The target is the transcription antiterminator LicT.

Target sequence: MTYHLVNAKSDVAQVQETIQITNLINGIIDIIQLQYSMQLDTSSFNYSRFISHLRILLVRFLRNKHRDEAPLDPAMLGFMKIKYSKAYETADRIAIYLQAKMNWTLDTDDKFYLVLHIWRVTSRQEN

Starting nanobody, numbered sequentially along the chain: QVQLVESGGGLVQPGGSLRLSCVDSRSISDFLILNWYRQAPGKERELVAALFSDGAAFYADSVKGRFTISRDNAKNTVYLQMRDLKPEDTAVYYCNLYDIDYGRHSPWGQGTQVTVSS

The predicted pose of the binder on its target:
Amino acid sequence: MTYHLVNAKSDVAQVQETIQITNLINGIIDIIQLQYSMQLDTSSFNYSRFISHLRILLVRFLRNKHRDEAPLDPAMLGFMKIKYSKAYETADRIAIYLQAKMNWTLDTDDKFYLVLHIWRVTSRQEN
Amino acid sequence: QVQLVESGGGLVQPGGSLRLSCVDSRSISDFLILNWYRQAPGKERELVAALFSDGAAFYADSVKGRFTISRDNAKNTVYLQMRDLKPEDTAVYYCNLYDIDYGRHSPWGQGTQVTVSS
Repeated sequence: MTYHLVNAKSDVAQVQETIQITNLINGIIDIIQLQYSMQLDTSSFNYSRFISHLRILLVRFLRNKHRDEAPLDPAMLGFMKIKYSKAYETADRIAIYLQAKMNWTLDTDDKFYLVLHIWRVTSRQEN
Repeated sequence: QVQLVESGGGLVQPGGSLRLSCVDSRSISDFLILNWYRQAPGKERELVAALFSDGAAFYADSVKGRFTISRDNAKNTVYLQMRDLKPEDTAVYYCNLYDIDYGRHSPWGQGTQVTVSS
């Protein structure tokens, strides 16, 4: 009895995690598309790479793992806030969304990562 | 594999100029951010300048207005033009590529020494 309950709960938990990650990704894509008044090209290489990296980010948060060292100078974020303001504002909205949904707090490196990827996928829809 | 080679350093008097070069065996247009760092003796390595793939350039406050980062894609070369050099600019200078897909800096090269003697 106990063995069956543990297995059933484990399977349900894995399905719920997959659904939760998928829902979070969809919400993030919706935020980007609304902010830019565009439909992202889901067939593009840049979109596929963005989705892949987004899953890695979200799984890391779900499993409470730290990323490897990859920081840029904090002054770079200030520069990007001015120069890539729309991508930066969009990343802020995503950070708020993730905080509200999951109580996750994005650090400066997570935000920088999002800004660059948002800028890449919105500026260079596939050629 | 990425292999970056820095050159153009040397001994210069205060107020002088140098142009640093960084050559990559692969196309530098494949990376989103091209960087110059420097490390003075006993100090941490610090970001000096960065060039984004759209041509936007970031400069540390200490070098703004004196340094210019640029690239020549035909030669796979990144440049750092340094003008009005000061003794505090004395350091080993390193170029670097940031790979956004992996969130990693390219391997550090040996760098090129810049010495500004008063």

All structures and outcomes here are computed rather than measured, with each substitution's effect inferred from a predicted complex.

## Trial 1

Q: With the starting nanobody as the baseline, what does L32K/F52Y do in CDR1 and CDR2?

A: The modelled interaction gets weaker. The binder's Phe52 lies against the target's Met76, Phe79, Met80 and Tyr84, and Tyr52 loses the Met76 contact. Leu32 only grazes the target, while Lys32 makes no steady contact. A hydroxyl may suit this largely nonpolar patch poorly, though either substitution could be responsible.

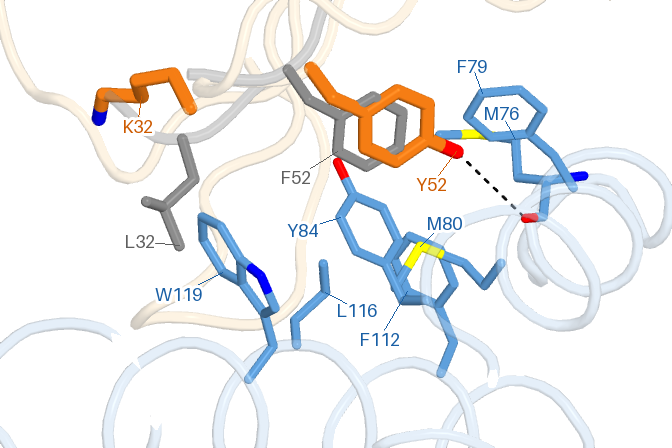
L32K/F52Y near the target's Met76, Phe79, Met80 and Tyr84, with old side chains in gray, new ones in orange and target residues in blue. These views use one predicted model apiece and draw its polar contacts as dashes; the description keeps to bonds found in a majority of the models.

## Trial 2

Q: How does F58L in CDR2 compare with the baseline?

A: It is a poorer predicted binder. Leu58 touches the same helical target residues as Phe58: Ala75, Met76 and Phe79. The contacts alone therefore do not explain the loss, but a broad aromatic ring may cover this surface better than a smaller, branched side chain.

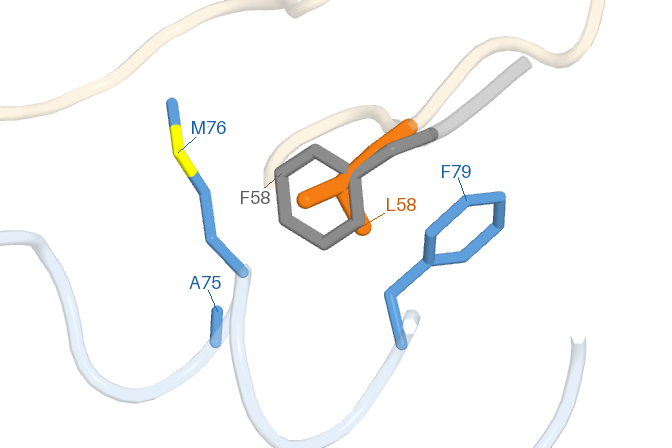
F58L beside the target's Ala75, Met76 and Phe79.

## Trial 3

Q: What follows from I33Y/D54V, in CDR1 and CDR2?

A: The pair is expected to reduce affinity sharply, and the model cannot place the variant reliably. In the baseline, Ile33 rests on the target's Leu116, while Asp54 hydrogen-bonds to its Tyr84 and lies against Trp119. Valine cannot make that bond, and tyrosine may be too large at position 33, but the two effects cannot be separated.

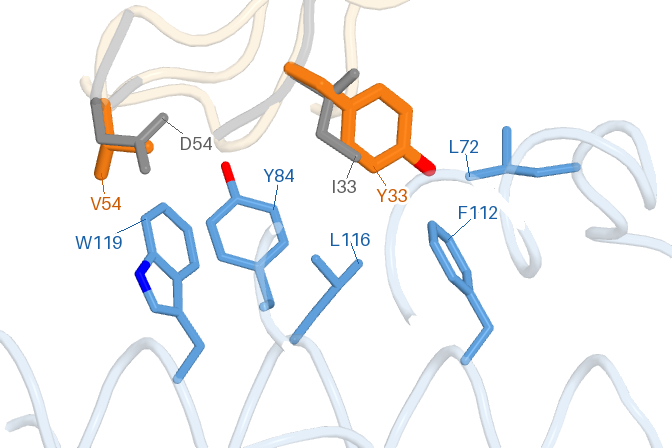
I33Y/D54V laid onto the earlier design's pose, near the target's Tyr84, Leu116 and Trp119.

## Trial 4

Q: What happens with D54G in CDR2 and H105F in CDR3?

A: The variant is predicted to bind worse. Gly54 gives up aspartate's hydrogen bond and packing with the target's Tyr84, and only brushes Trp119. Phe105 settles against the target's Leu72, which His105 hardly reaches. The lost Tyr84 contact is a plausible cause, although D54G is not tested alone.

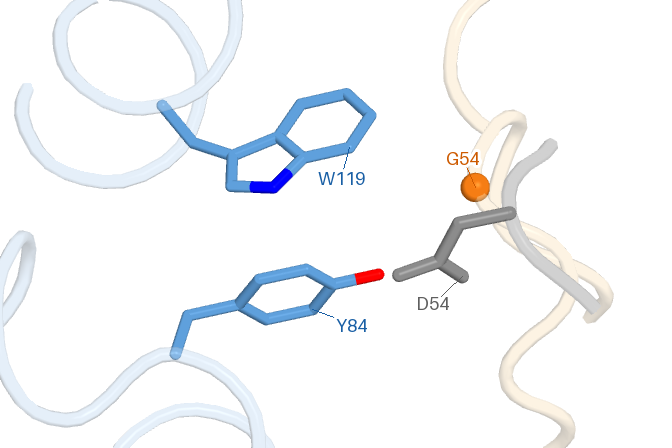
D54G beside the target's Tyr84 and Trp119.

## Trial 5

Q: What is the effect of G103L in CDR3?

A: Predicted binding is essentially unchanged, so the baseline stays. Gly103 skims the target's loop residues Glu69 and Ala70, whereas Leu103 reaches Arg67, Glu69 and Tyr113. Placing a nonpolar side chain among mostly charged neighbours apparently adds contact without adding benefit.

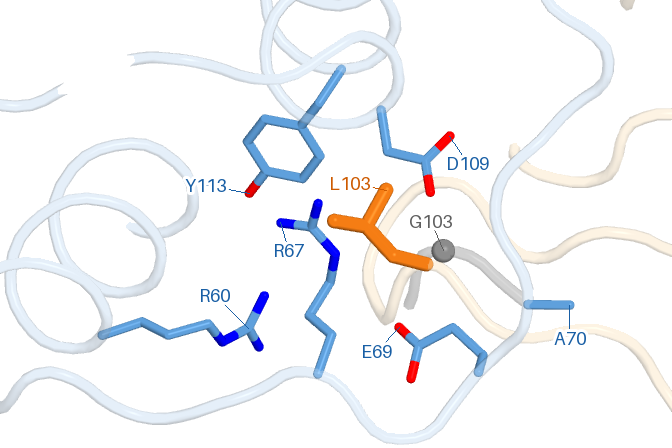
G103L with the target's Arg67, Glu69, Ala70 and Tyr113.

## Trial 6

Q: How do the neighbouring CDR2 substitutions A56L/A57F fare?

A: They weaken the modelled interaction. Ala56 sits against the target's Lys83, and Leu56 trades that contact for Tyr84. Phe57, like the alanine it replaces, scarcely meets the target's Phe79. The new ring thus finds little to do, and leucine may fit less comfortably than alanine.

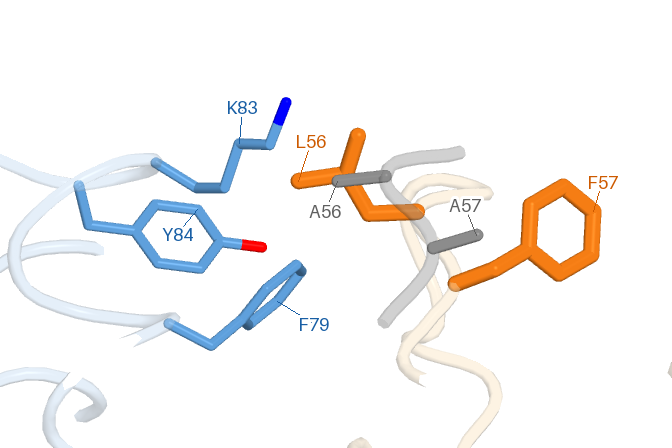
A56L/A57F near the target's Phe79, Lys83 and Tyr84.

## Trial 7

Q: What comes of F58R in CDR2 together with I100N in CDR3?

A: This is a far poorer predicted binder, with no trustworthy pose. The baseline's Phe58 covers the target's Ala75, Met76 and Phe79, and Ile100 lies on its Leu116 and His117. Putting charged or polar groups at both sites probably undermines hydrophobic packing, though each substitution's share is unknown.

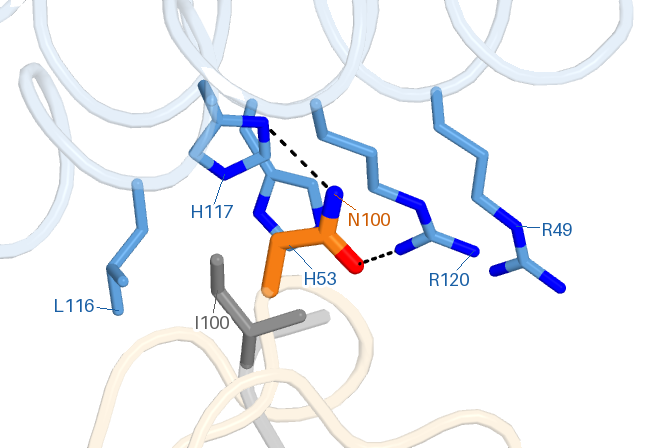
I100N near the target's Leu116 and His117.

## Trial 8

Q: Where does F52L/I100R, in CDR2 and CDR3, stand against the baseline?

A: It is expected to reduce affinity. Leu52 keeps the target's Phe79 and Tyr84 but loses Met76 and Met80. Arg100 leaves the target's Leu116 and only grazes Arg49, His53, Tyr113 and His117. Both sites lose packing, and a positive charge near the target's Arg49 may also be unfavourable.

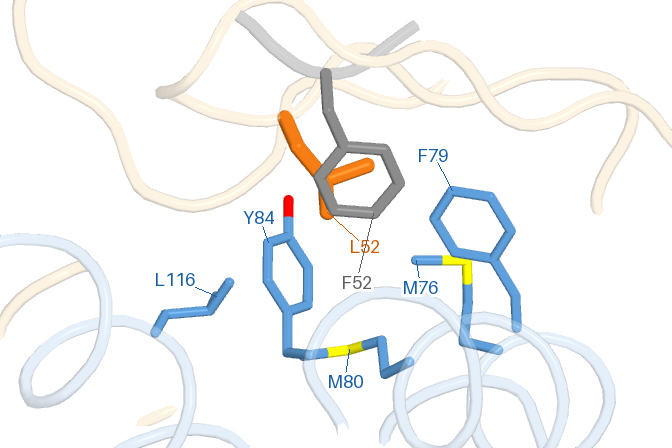
F52L with the target's Met76, Phe79, Met80 and Tyr84.

## Trial 9

Q: What does A50Q in CDR2 do when paired with I100F in CDR3?

A: The modelled interaction becomes much weaker, and no dependable pose emerges. Ala50 sits just within reach of the target's Met76, and Ile100 meets its Leu116 and His117. Both replacements are larger, so crowding is possible at either site. Keeping position 100 hydrophobic is not enough for this pair.

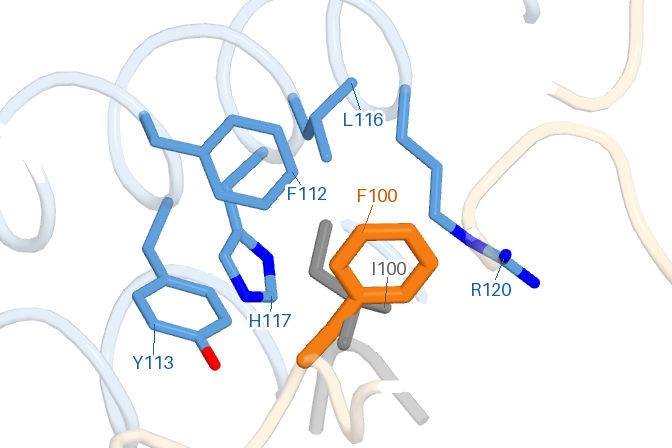
I100F near the target's Tyr113, Leu116 and His117.

## Trial 10

Q: How does S53W in CDR2 affect the design?

A: It is expected to enhance affinity and becomes the baseline. Ser53 hardly touches the target's Trp119, whereas Trp53 packs against both Trp119 and Leu116, plausibly burying more nonpolar surface.

CDR3 adjusts too. The binder's Tyr98 side chain and Gly103 backbone gain hydrogen bonds to the backbone of the target's Ala70, while Asp101 loses a backbone hydrogen bond to the target's His53. The gain may therefore be partly indirect.

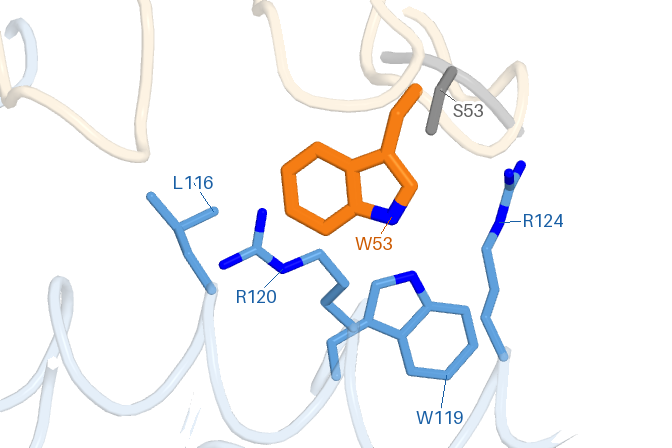
S53W beside the target's Leu116 and Trp119.

## Trial 11

Q: With Trp53 in place, what does A56I in CDR2 do?

A: The design is predicted to bind worse. Ile56 keeps alanine's contact with the target's Lys83 and adds Phe79, but the binder's Ile100 loses touch with the target's His117. Together with the earlier leucine variant, this suggests that bulk at position 56 disturbs the overall fit.

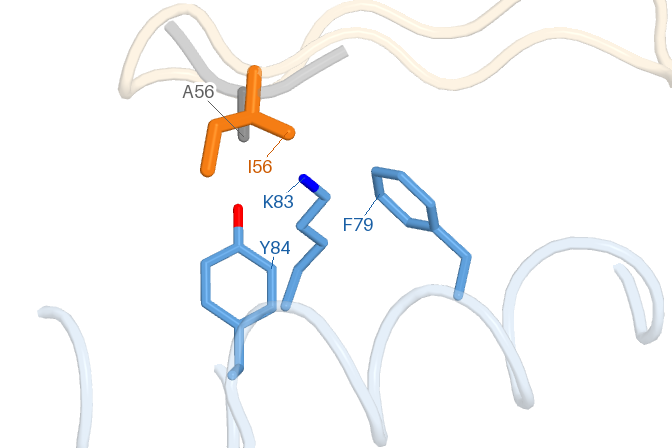
A56I beside the target's Phe79, Lys83 and Tyr84.

## Trial 12

Q: What results from F58I in CDR2 with G103M in CDR3?

A: Predicted affinity falls steeply. Ile58 retains the target's Met76 and Phe79 but loses Ala75. Met103 reaches the target's Tyr113 and gives up glycine's backbone hydrogen bond to Ala70. The binder's Asp54 also stops packing on the target's Tyr84 and Trp119.

Either substitution could contribute. Leucine was tolerated at position 103, but in a baseline that had no such Ala70 bond to lose.

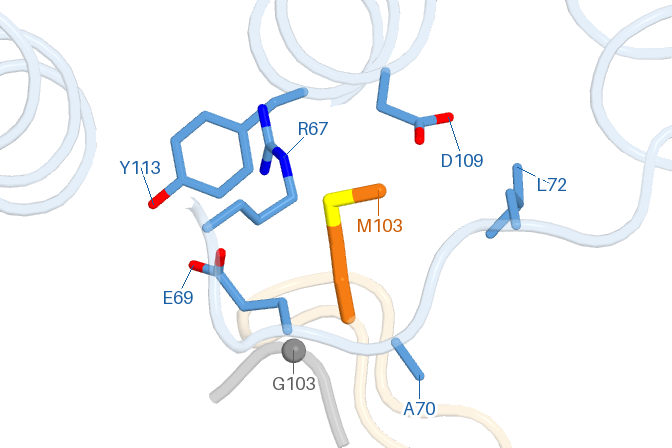
G103M near the target's Ala70 and Tyr113.

## Trial 13

Q: What is the effect of L34K in CDR1 with H105Y in CDR3?

A: The modelled interaction gets stronger, and both substitutions enter the baseline. His105 only skims the target's Ala70 and Pro71. Tyr105 lies against Ala70 and hydrogen-bonds to the backbone of Pro71 and Asp73, in a loop whose backbone is available to polar partners. The binder's framework also gains packing, with Tyr37 on the target's Asp73 and Leu47 on its Ala75.

Neither leucine nor lysine at position 34 touches the target steadily. Tyr105 offers the more direct explanation, but an indirect effect of Lys34 remains possible.

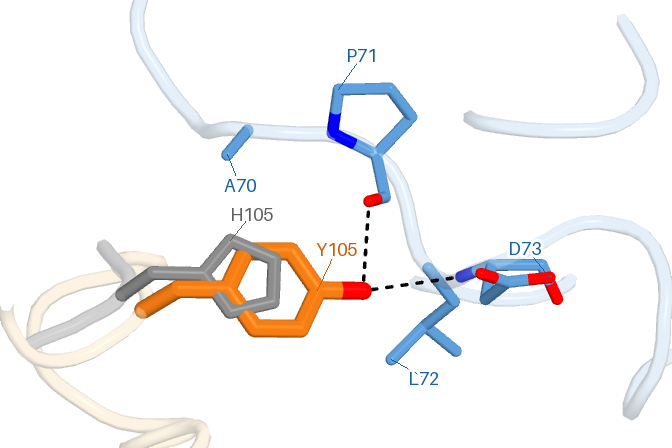
H105Y along the target's Ala70, Pro71, Leu72 and Asp73.

## Trial 14

Q: How does F31E/D101E, in CDR1 and CDR3, compare?

A: It is a poorer predicted binder. Glu31 forms salt bridges with the target's Arg49 and Arg120, but loses Phe31's packing on Trp119. Glu101 gives up Asp101's salt bridges to those same arginines and instead contacts the target's His53, Arg67 and Tyr113. The charge pairing has merely moved, and an aromatic contact has gone, which may explain the net loss.

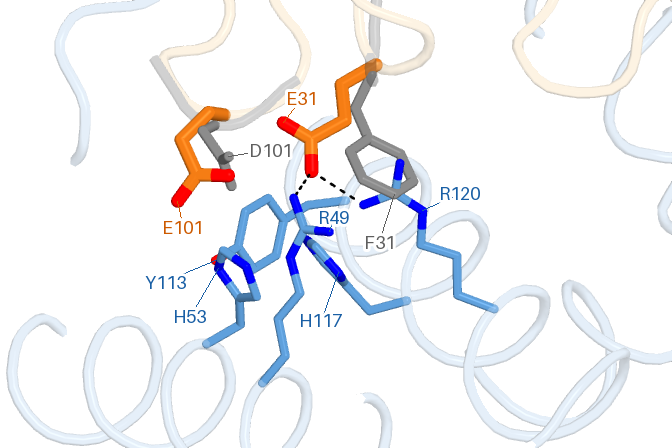
F31E/D101E near the target's Arg49, His53 and Arg120, with the old binder laid onto the new pose.

## Trial 15

Q: What happens with W53P in CDR2 and Y98L in CDR3?

A: The pair is predicted to bind better and is carried into the baseline. Pro53 keeps the target's Trp119 but releases Leu116. Leu98 loses tyrosine's hydrogen bond to the target's Ala70 and its packing on Ala70 and Leu72, only brushing Leu72 and Tyr113.

These local losses do not explain the gain. However, the binder's Phe31 and Phe52 now both reach the target's Leu116, and Phe31 also meets His117. The smaller side chains may let these rings settle closer, though neither substitution is tested alone.

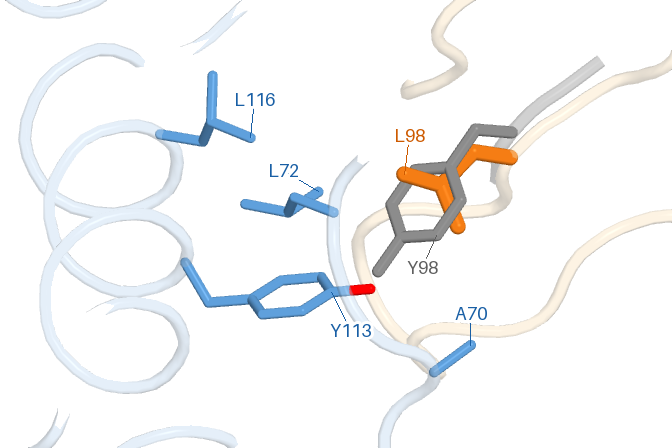
Y98L near the target's Ala70, Leu72 and Tyr113.

## Trial 16

Q: What does D101N in CDR3 do?

A: The modelled interaction stays about the same, and the baseline keeps Asp101. Asn101 replaces the salt bridges to the target's Arg49 and Arg120 with hydrogen bonds, while the binder's Asp30 picks up a salt bridge to Arg120. Charge at position 101 seems dispensable here, perhaps because polar contact persists and Asp30 compensates.

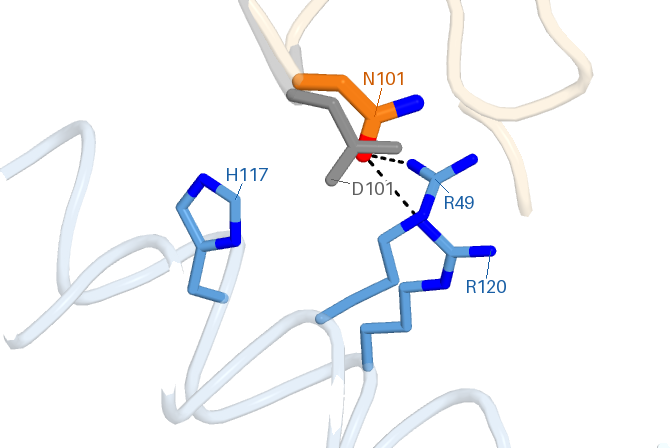
D101N beside the target's Arg49 and Arg120.

## What the target wants

The best design is the one from trial 15, which differs from the start by L34K/S53P/Y98L/H105Y. It is predicted to bind far better than the starting nanobody, with a confidently modelled interface.

Final sequence: QVQLVESGGGLVQPGGSLRLSCVDSRSISDFLIKNWYRQAPGKERELVAALFPDGAAFYADSVKGRFTISRDNAKNTVYLQMRDLKPEDTAVYYCNLLDIDYGRYSPWGQGTQVTVSS

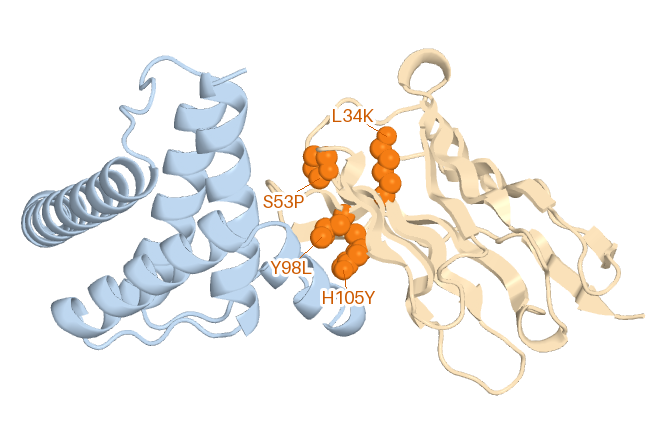
The whole final complex, with the target in pale blue, the binder in pale orange and side chains that differ from the start as orange spheres.

The predictions favour hydrophobic coverage of the target's helices. The binder's Phe52 and Phe58 cover the surface around the target's Met76 and Phe79, with framework Leu47 alongside. Phe31, Phe52 and Ile100 gather on the target's Leu116, while Phe31 and Pro53 meet Trp119. The evidence for an aromatic ring is clearest at position 58, where leucine alone lowers predicted affinity. Position 53 appears to need nonpolar contact more than size.

Around this core, the predictions favour well-placed polar groups. Asp54 bonds to the target's Tyr84, and aspartate or asparagine at position 101 engages its Arg49 and Arg120. Along the target's loop, the Gly103 backbone bonds to Ala70, Tyr105 to the Pro71 backbone, and framework Tyr37 to Asp73.

The modelled results argue against bulk at binder position 56 and against losing the ring at 58. They also discourage replacing Phe31, Phe52, Asp54 or Ile100, although that evidence comes only from paired substitutions. Extra contacts alone do not ensure better predicted binding, so judge each substitution by what the whole interface gains and loses.